# Tuning a minibinder against pyridoxamine 5'-phosphate oxidase

The target is pyridoxamine 5'-phosphate oxidase from Yersiniaceae.

Target sequence: MSQKTLSELSKLIKDIDYAMMCTYSEGGAIASRPMSNNRNVEYNGDAYFFTTEDNQTVADIDRNTATTLNYVTAKSSDKPSLFIAIEGTSELIRDKETLKEYWTPDVEKWFPEGIDTPDLLLIKVSAQRLTYWDDQNNHQEITL

Starting minibinder: GKSLKEIVEEELDELEAMIDKMEEDANEDNKRLVDTLRDFAEFFKQIAKNGKDLEQLLKSVQLIKSAVDSLMS

Every structure and outcome here is a computed prediction, and none has been checked by experiment.

## 1. Position 40

The first mutation is F to L at position 40, in the binder's second helix. The phenylalanine rests against the target's M20, N70, Y71, V72 and F83, all on β-strands.

The mutant comes out behind the starting design in the prediction. It has no reliable modelled placement, so its contacts can't be read. Leucine is hydrophobic too, but it probably covers less of this patch than a flat ring does.

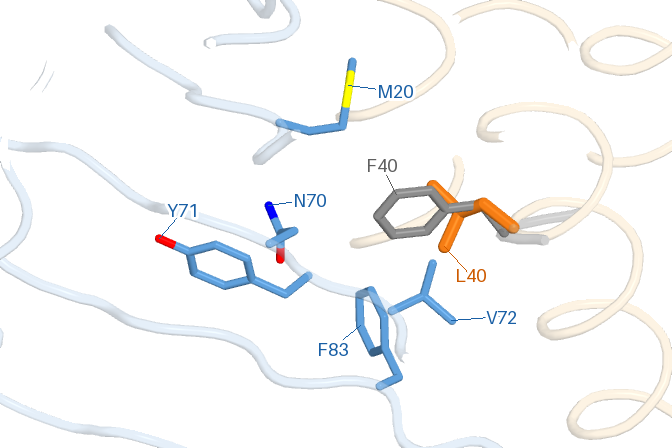
F to L at position 40 beside target M20, N70, Y71, V72 and F83, with the old side chain gray, the new one orange and target residues blue. In every panel, a dashed line is a polar contact in that particular model; a bond that most other predictions lack is treated as absent in the text.

## 2. Position 33

The starting design is still the current lead, and its L33, also in helix 2, lies against the target's Y18 and P34. This mutant changes L to F at position 33.

The swap is predicted to destabilize the complex, and the binder's position becomes uncertain. A rigid ring may be too bulky for the space between the tyrosine and proline.

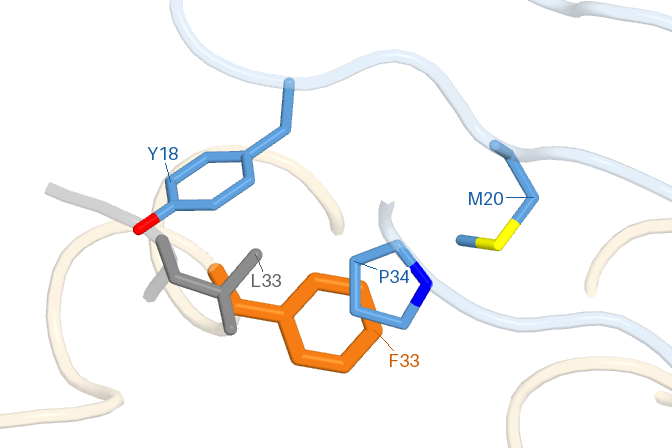
L to F at position 33, with target Y18, M20 and P34.

## 3. Position 33

Next comes L to R at position 33, replacing the same leucine beside target Y18 and P34.

This mutant is predicted to bind more weakly, with no trustworthy docking arrangement. Arginine likely puts a charge where the target's two rings suit a compact, nonpolar neighbor. L33 stays.

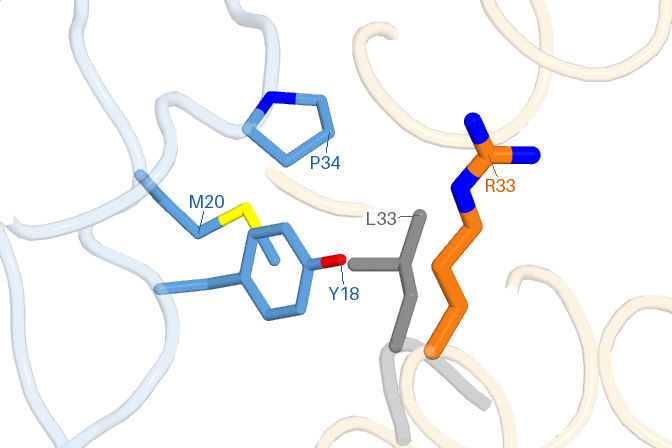
L to R at position 33, laid onto the earlier design's pose, with target Y18, M20 and P34.

## 4. Position 32

Binder R32, in helix 2, forms a salt bridge with the target's D17 but also sits near the target's positively charged R39. The mutation is R to I at position 32.

The prediction is essentially level, so the current lead keeps its arginine. Isoleucine leans on target D17 and Y18. Losing the salt bridge may be offset by the new packing and by relief from charge repulsion.

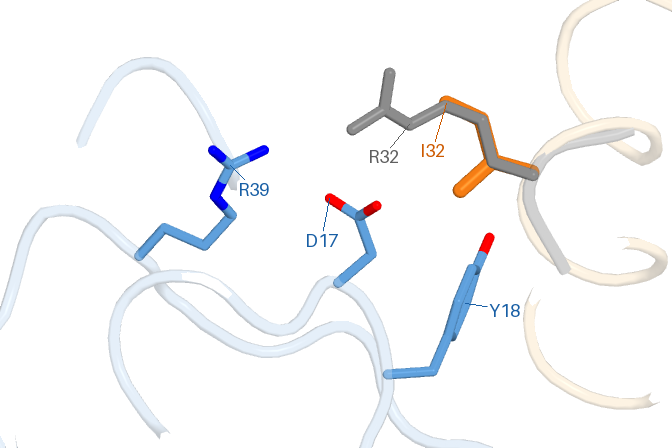
R to I at position 32, with target D17, Y18 and R39.

## 5. Position 43

This mutant has F to H at position 43. The helix 2 phenylalanine reaches widely across the target, meeting V72, S81, L82, F83, W133, D134 and D135.

It comes out behind in the prediction, and the model can't settle on how it docks. Histidine keeps a ring, but a smaller, more polar one that probably suits the hydrophobic residues here less well.

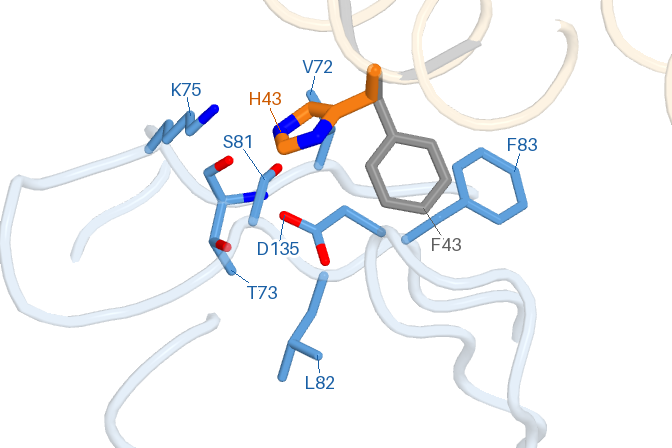
F to H at position 43, laid onto the earlier design's pose, with target V72, T73, K75, S81, L82, F83 and D135.

## 6. Position 71

Near the end of helix 3, binder L71 touches the target's P34. The mutation is L to M at position 71.

Methionine is predicted to destabilize the complex, leaving no dependable picture of the interface. Its longer, more flexible chain may be a poor match for a small contact with a rigid proline.

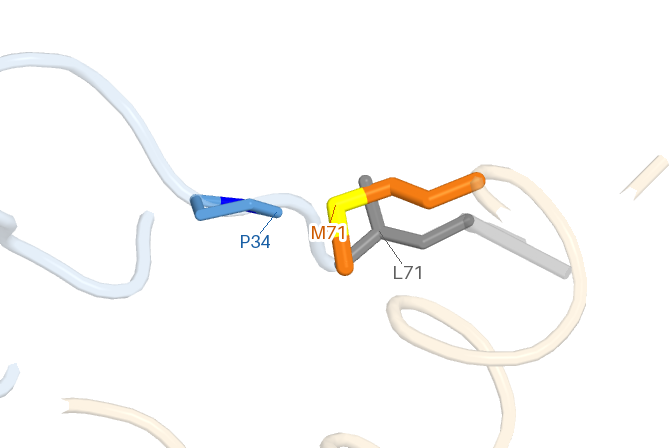
L to M at position 71, with target P34.

## 7. Position 47

Binder I47, in helix 2, sits against the target's D135 and N137. This mutant carries I to Q at position 47.

It comes out ahead in the prediction and becomes the current lead. Glutamine hydrogen-bonds to the backbone of target D134, which isoleucine's side chain cannot do, and an amide plausibly suits this polar stretch better. Elsewhere, binder R32 now lies near another positive charge, the target's K109.

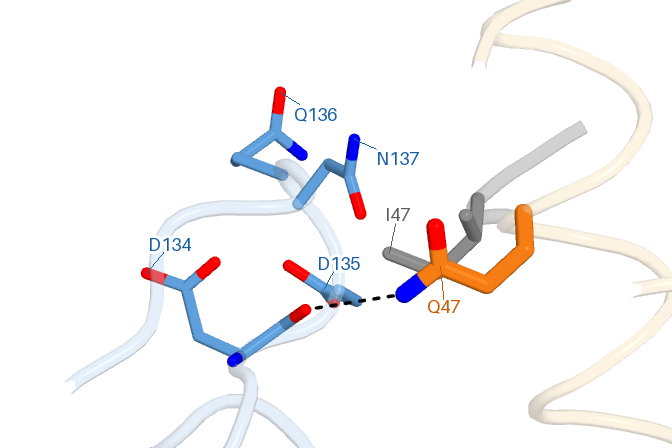
I to Q at position 47, with target D134, D135, Q136 and N137.

## 8. Position 39

Working from the Q47 design, the next mutation is D to A at position 39. This helix 2 aspartate only grazes the target's V72 and A74.

The mutant is predicted to bind more weakly, and its placement is unclear. Such faint contacts don't explain the loss. D39 stays.

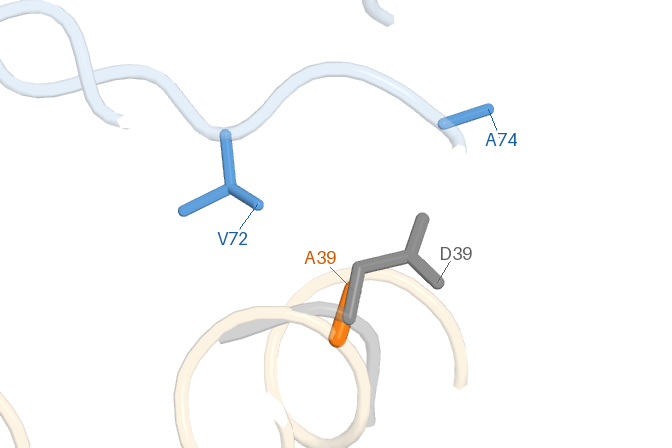
D to A at position 39, with target V72 and A74.

## 9. Position 43

Here the mutation is F to K at position 43. In the current lead, the ring contacts target S81, L82, F83, W133, D134 and D135.

The mutant comes out far behind in the prediction, without a credible docked structure. Two target aspartates are nearby, yet a positive charge is no substitute for the ring. Together with the histidine result, this suggests that the site needs a broad nonpolar surface.

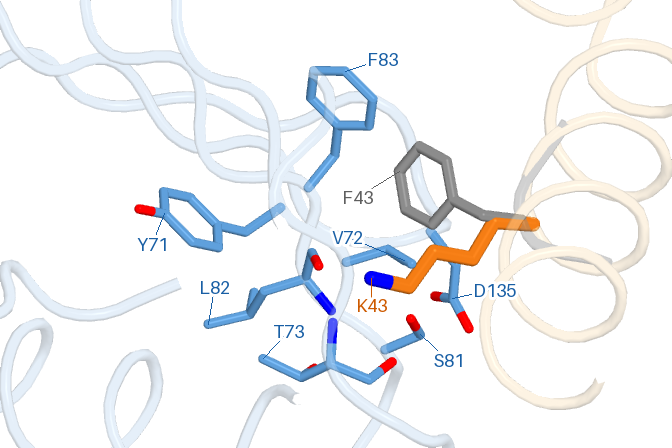
F to K at position 43, laid onto the earlier design's pose, with target Y71, V72, T73, S81, L82, F83 and D135.

## 10. Position 33

L to R at position 33 returns, now in the design carrying Q47. The leucine still lies against target Y18 and P34.

The mutant is predicted to bind far more weakly than the current lead, and its docking is again unresolved. A long, charged side chain seems a poor fit here in either background.

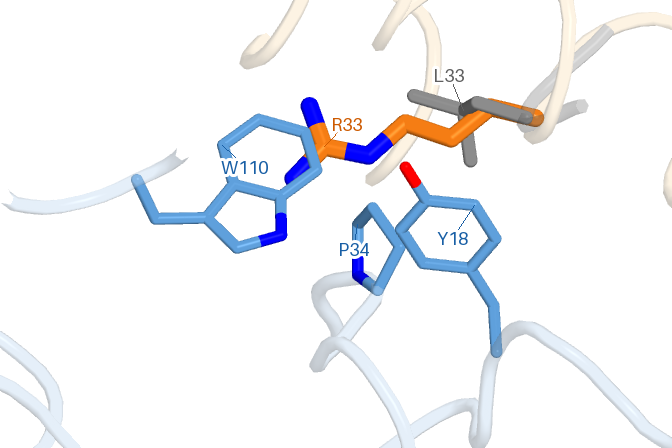
L to R at position 33, laid onto the earlier design's pose, with target Y18, P34 and W110.

## 11. Position 40

This mutant makes the change F to I at position 40, where the ring spans target M20, N70, Y71, V72 and F83.

The mutation is predicted to destabilize the complex severely, and no convincing arrangement emerges. With leucine and isoleucine both falling short, hydrophobicity alone looks insufficient. The ring's size and flat shape probably matter.

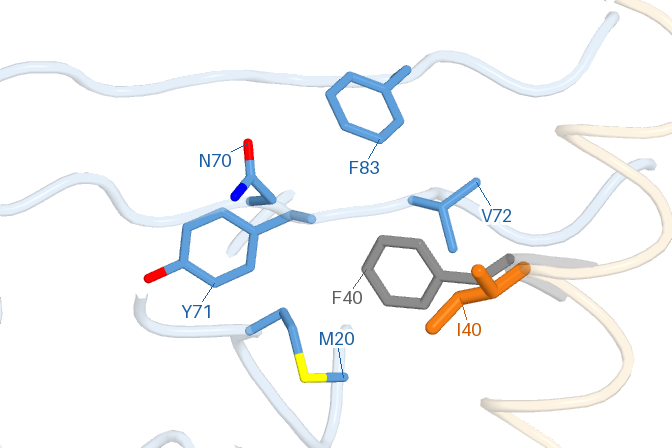
F to I at position 40, with target M20, N70, Y71, V72 and F83.

## 12. Position 70

Binder S70, in helix 3, just brushes the target's S32. The mutation is S to T at position 70.

Predicted binding is about unchanged, and the current lead stands. Threonine makes no consistent contact with the target, which fits a position that contributes little. Binder R32 also loses its proximity to target K109, without evident benefit.

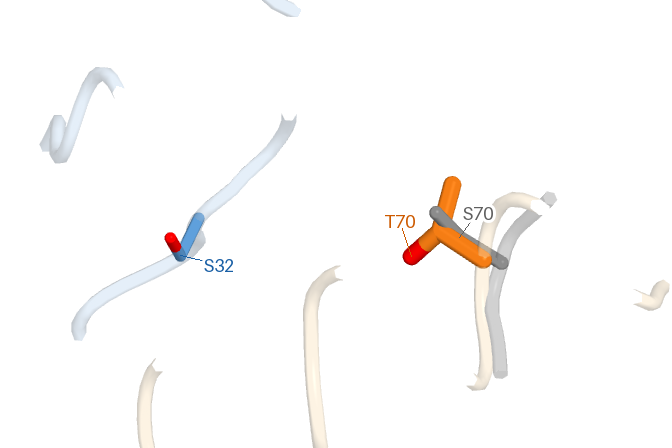
S to T at position 70, with target S32.

## 13. Position 67

Next is A to L at position 67. This helix 3 alanine nestles against the target's S32 and R33.

The mutant comes out behind in the prediction, with its position on the target in doubt. The helix likely runs too close to the strand here to make room for leucine.

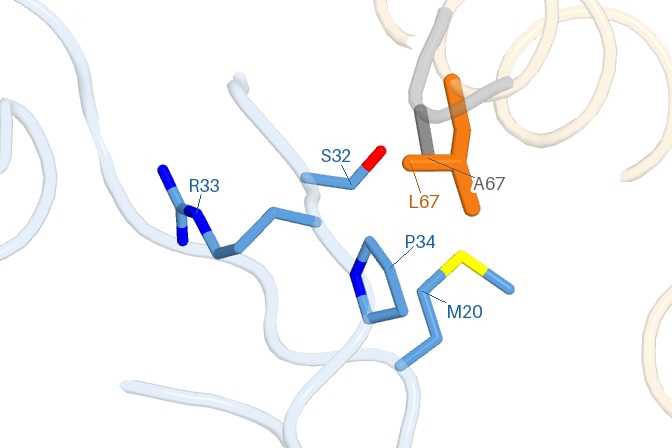
A to L at position 67, with target M20, S32, R33 and P34.

## 14. Position 66

One residue back, binder S66 makes only glancing contact with the target's S32. This mutant has S to K at position 66.

The mutation is predicted to stabilize the complex, and it joins Q47 in the current lead. Lysine hydrogen-bonds to the backbone of target I30. Its length probably lets it reach a partner that serine cannot.

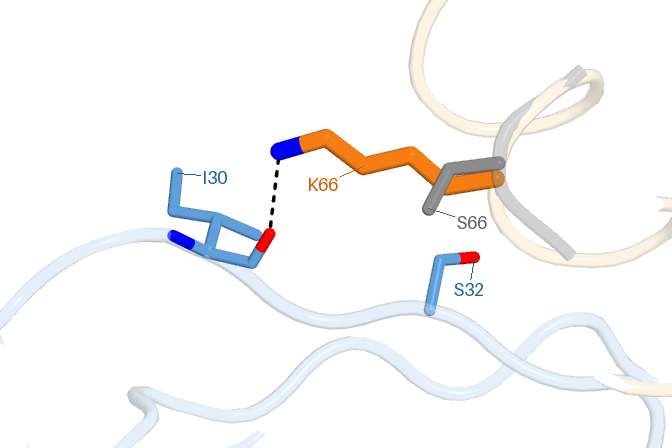
S to K at position 66, with target I30 and S32.

## 15. Position 32

The mutation is R to K at position 32. The arginine touches target D17 and forms a salt bridge with it, while sitting close to target R39.

This mutant is predicted to bind more tightly and takes over as the current lead. Lysine still touches D17, but the salt bridge is gone and its like-charged neighbor is now target K109. These contacts don't explain the gain, although, as with isoleucine, the salt bridge appears dispensable.

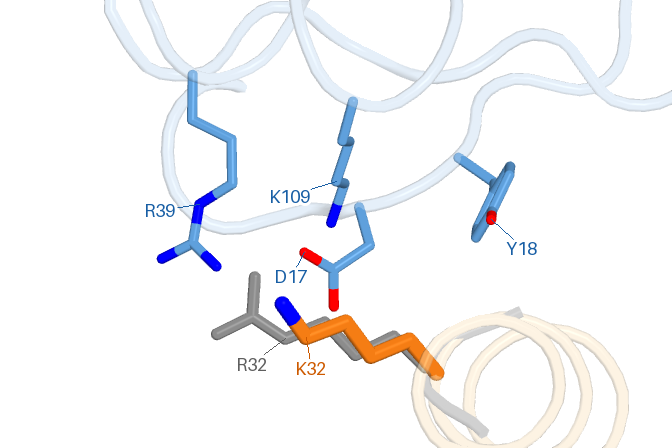
R to K at position 32, with target D17, Y18, R39 and K109.

## 16. Position 71

This mutant changes L to V at position 71, the helix 3 residue that meets the target's P34.

Valine comes out ahead in the prediction and is carried forward. It keeps the P34 contact, so the gain involves no new partner. Given methionine's result, a short, compact side chain may simply fit best against the proline.

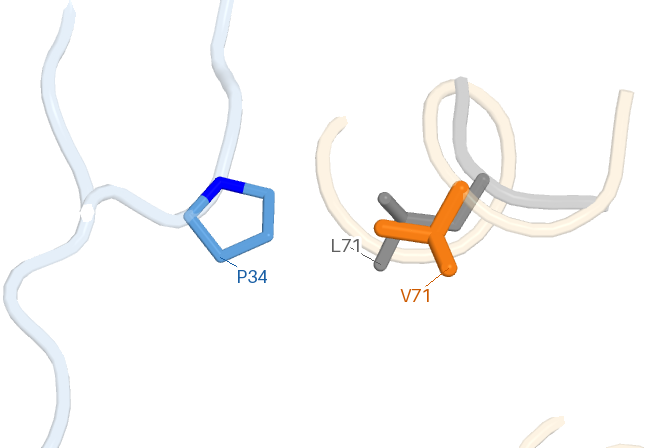
L to V at position 71, with target P34.

## 17. Positions 37 and 63

Two mutations arrive together: L to F at position 37 and L to M at position 63. Binder L37, in helix 2, touches target M20. Binder L63, in helix 3, touches target C22 and I30, and its backbone hydrogen-bonds with target S32.

The double mutant is predicted to bind more tightly and becomes the current lead. F37 stays on M20. M63 keeps C22 and the backbone hydrogen bond, and trades I30 for target N70 and F83. Elsewhere, binder Q47 gains contact with target D135, while binder D39 loses target A74.

A ring may cover M20 more fully, and a flexible methionine may reach farther across the strands. Neither mutation is tested alone, so the credit can't be assigned.

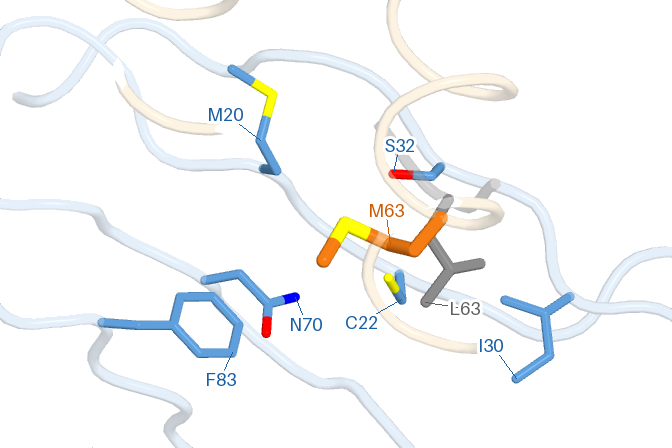
L to M at position 63, with target M20, C22, I30, S32, N70 and F83.

## The final design

The best design overall is that double mutant, which differs from the start by K32, F37, Q47, M63, K66 and V71. It comes out far ahead of the starting design in the prediction, and its interface is modelled with confidence.

Final sequence: GKSLKEIVEEELDELEAMIDKMEEDANEDNKKLVDTFRDFAEFFKQQAKNGKDLEQLLKSVQMIKKAVDSVMS

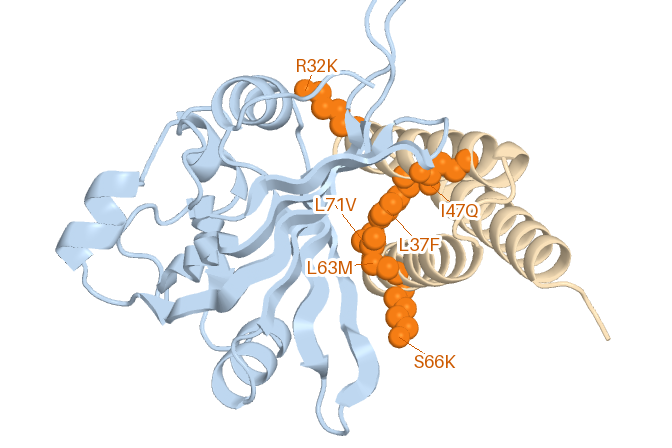
The final complex, with the target pale blue, the binder pale orange and side chains that differ from the start as orange spheres.

## What this target wants

The predictions favor a hydrophobic core laid across the target's strands. Binder F40 covers the patch around target M20, V72 and F83, while binder F43 extends toward target L82 and W133. Both are best kept as phenylalanine: smaller aliphatic residues at 40 and polar or charged ones at 43 fare worse. Binder F37 and M63, favored as a pair, add to this core, along with the untested F44 and I64.

Around target Y18, S32 and P34, size appears to be the constraint. The predictions favor leucine at binder position 33, alanine at 67 and valine at 71. They go against phenylalanine or arginine at 33, leucine at 67 and methionine at 71.

At the edges, the predictions favor polar side chains that reach the target's backbone, with binder Q47 bonding to target D134 and binder K66 to target I30. They also prefer lysine at binder position 32 and aspartate over alanine at 39, for reasons the contacts leave open, while serine and threonine do about equally well at 70.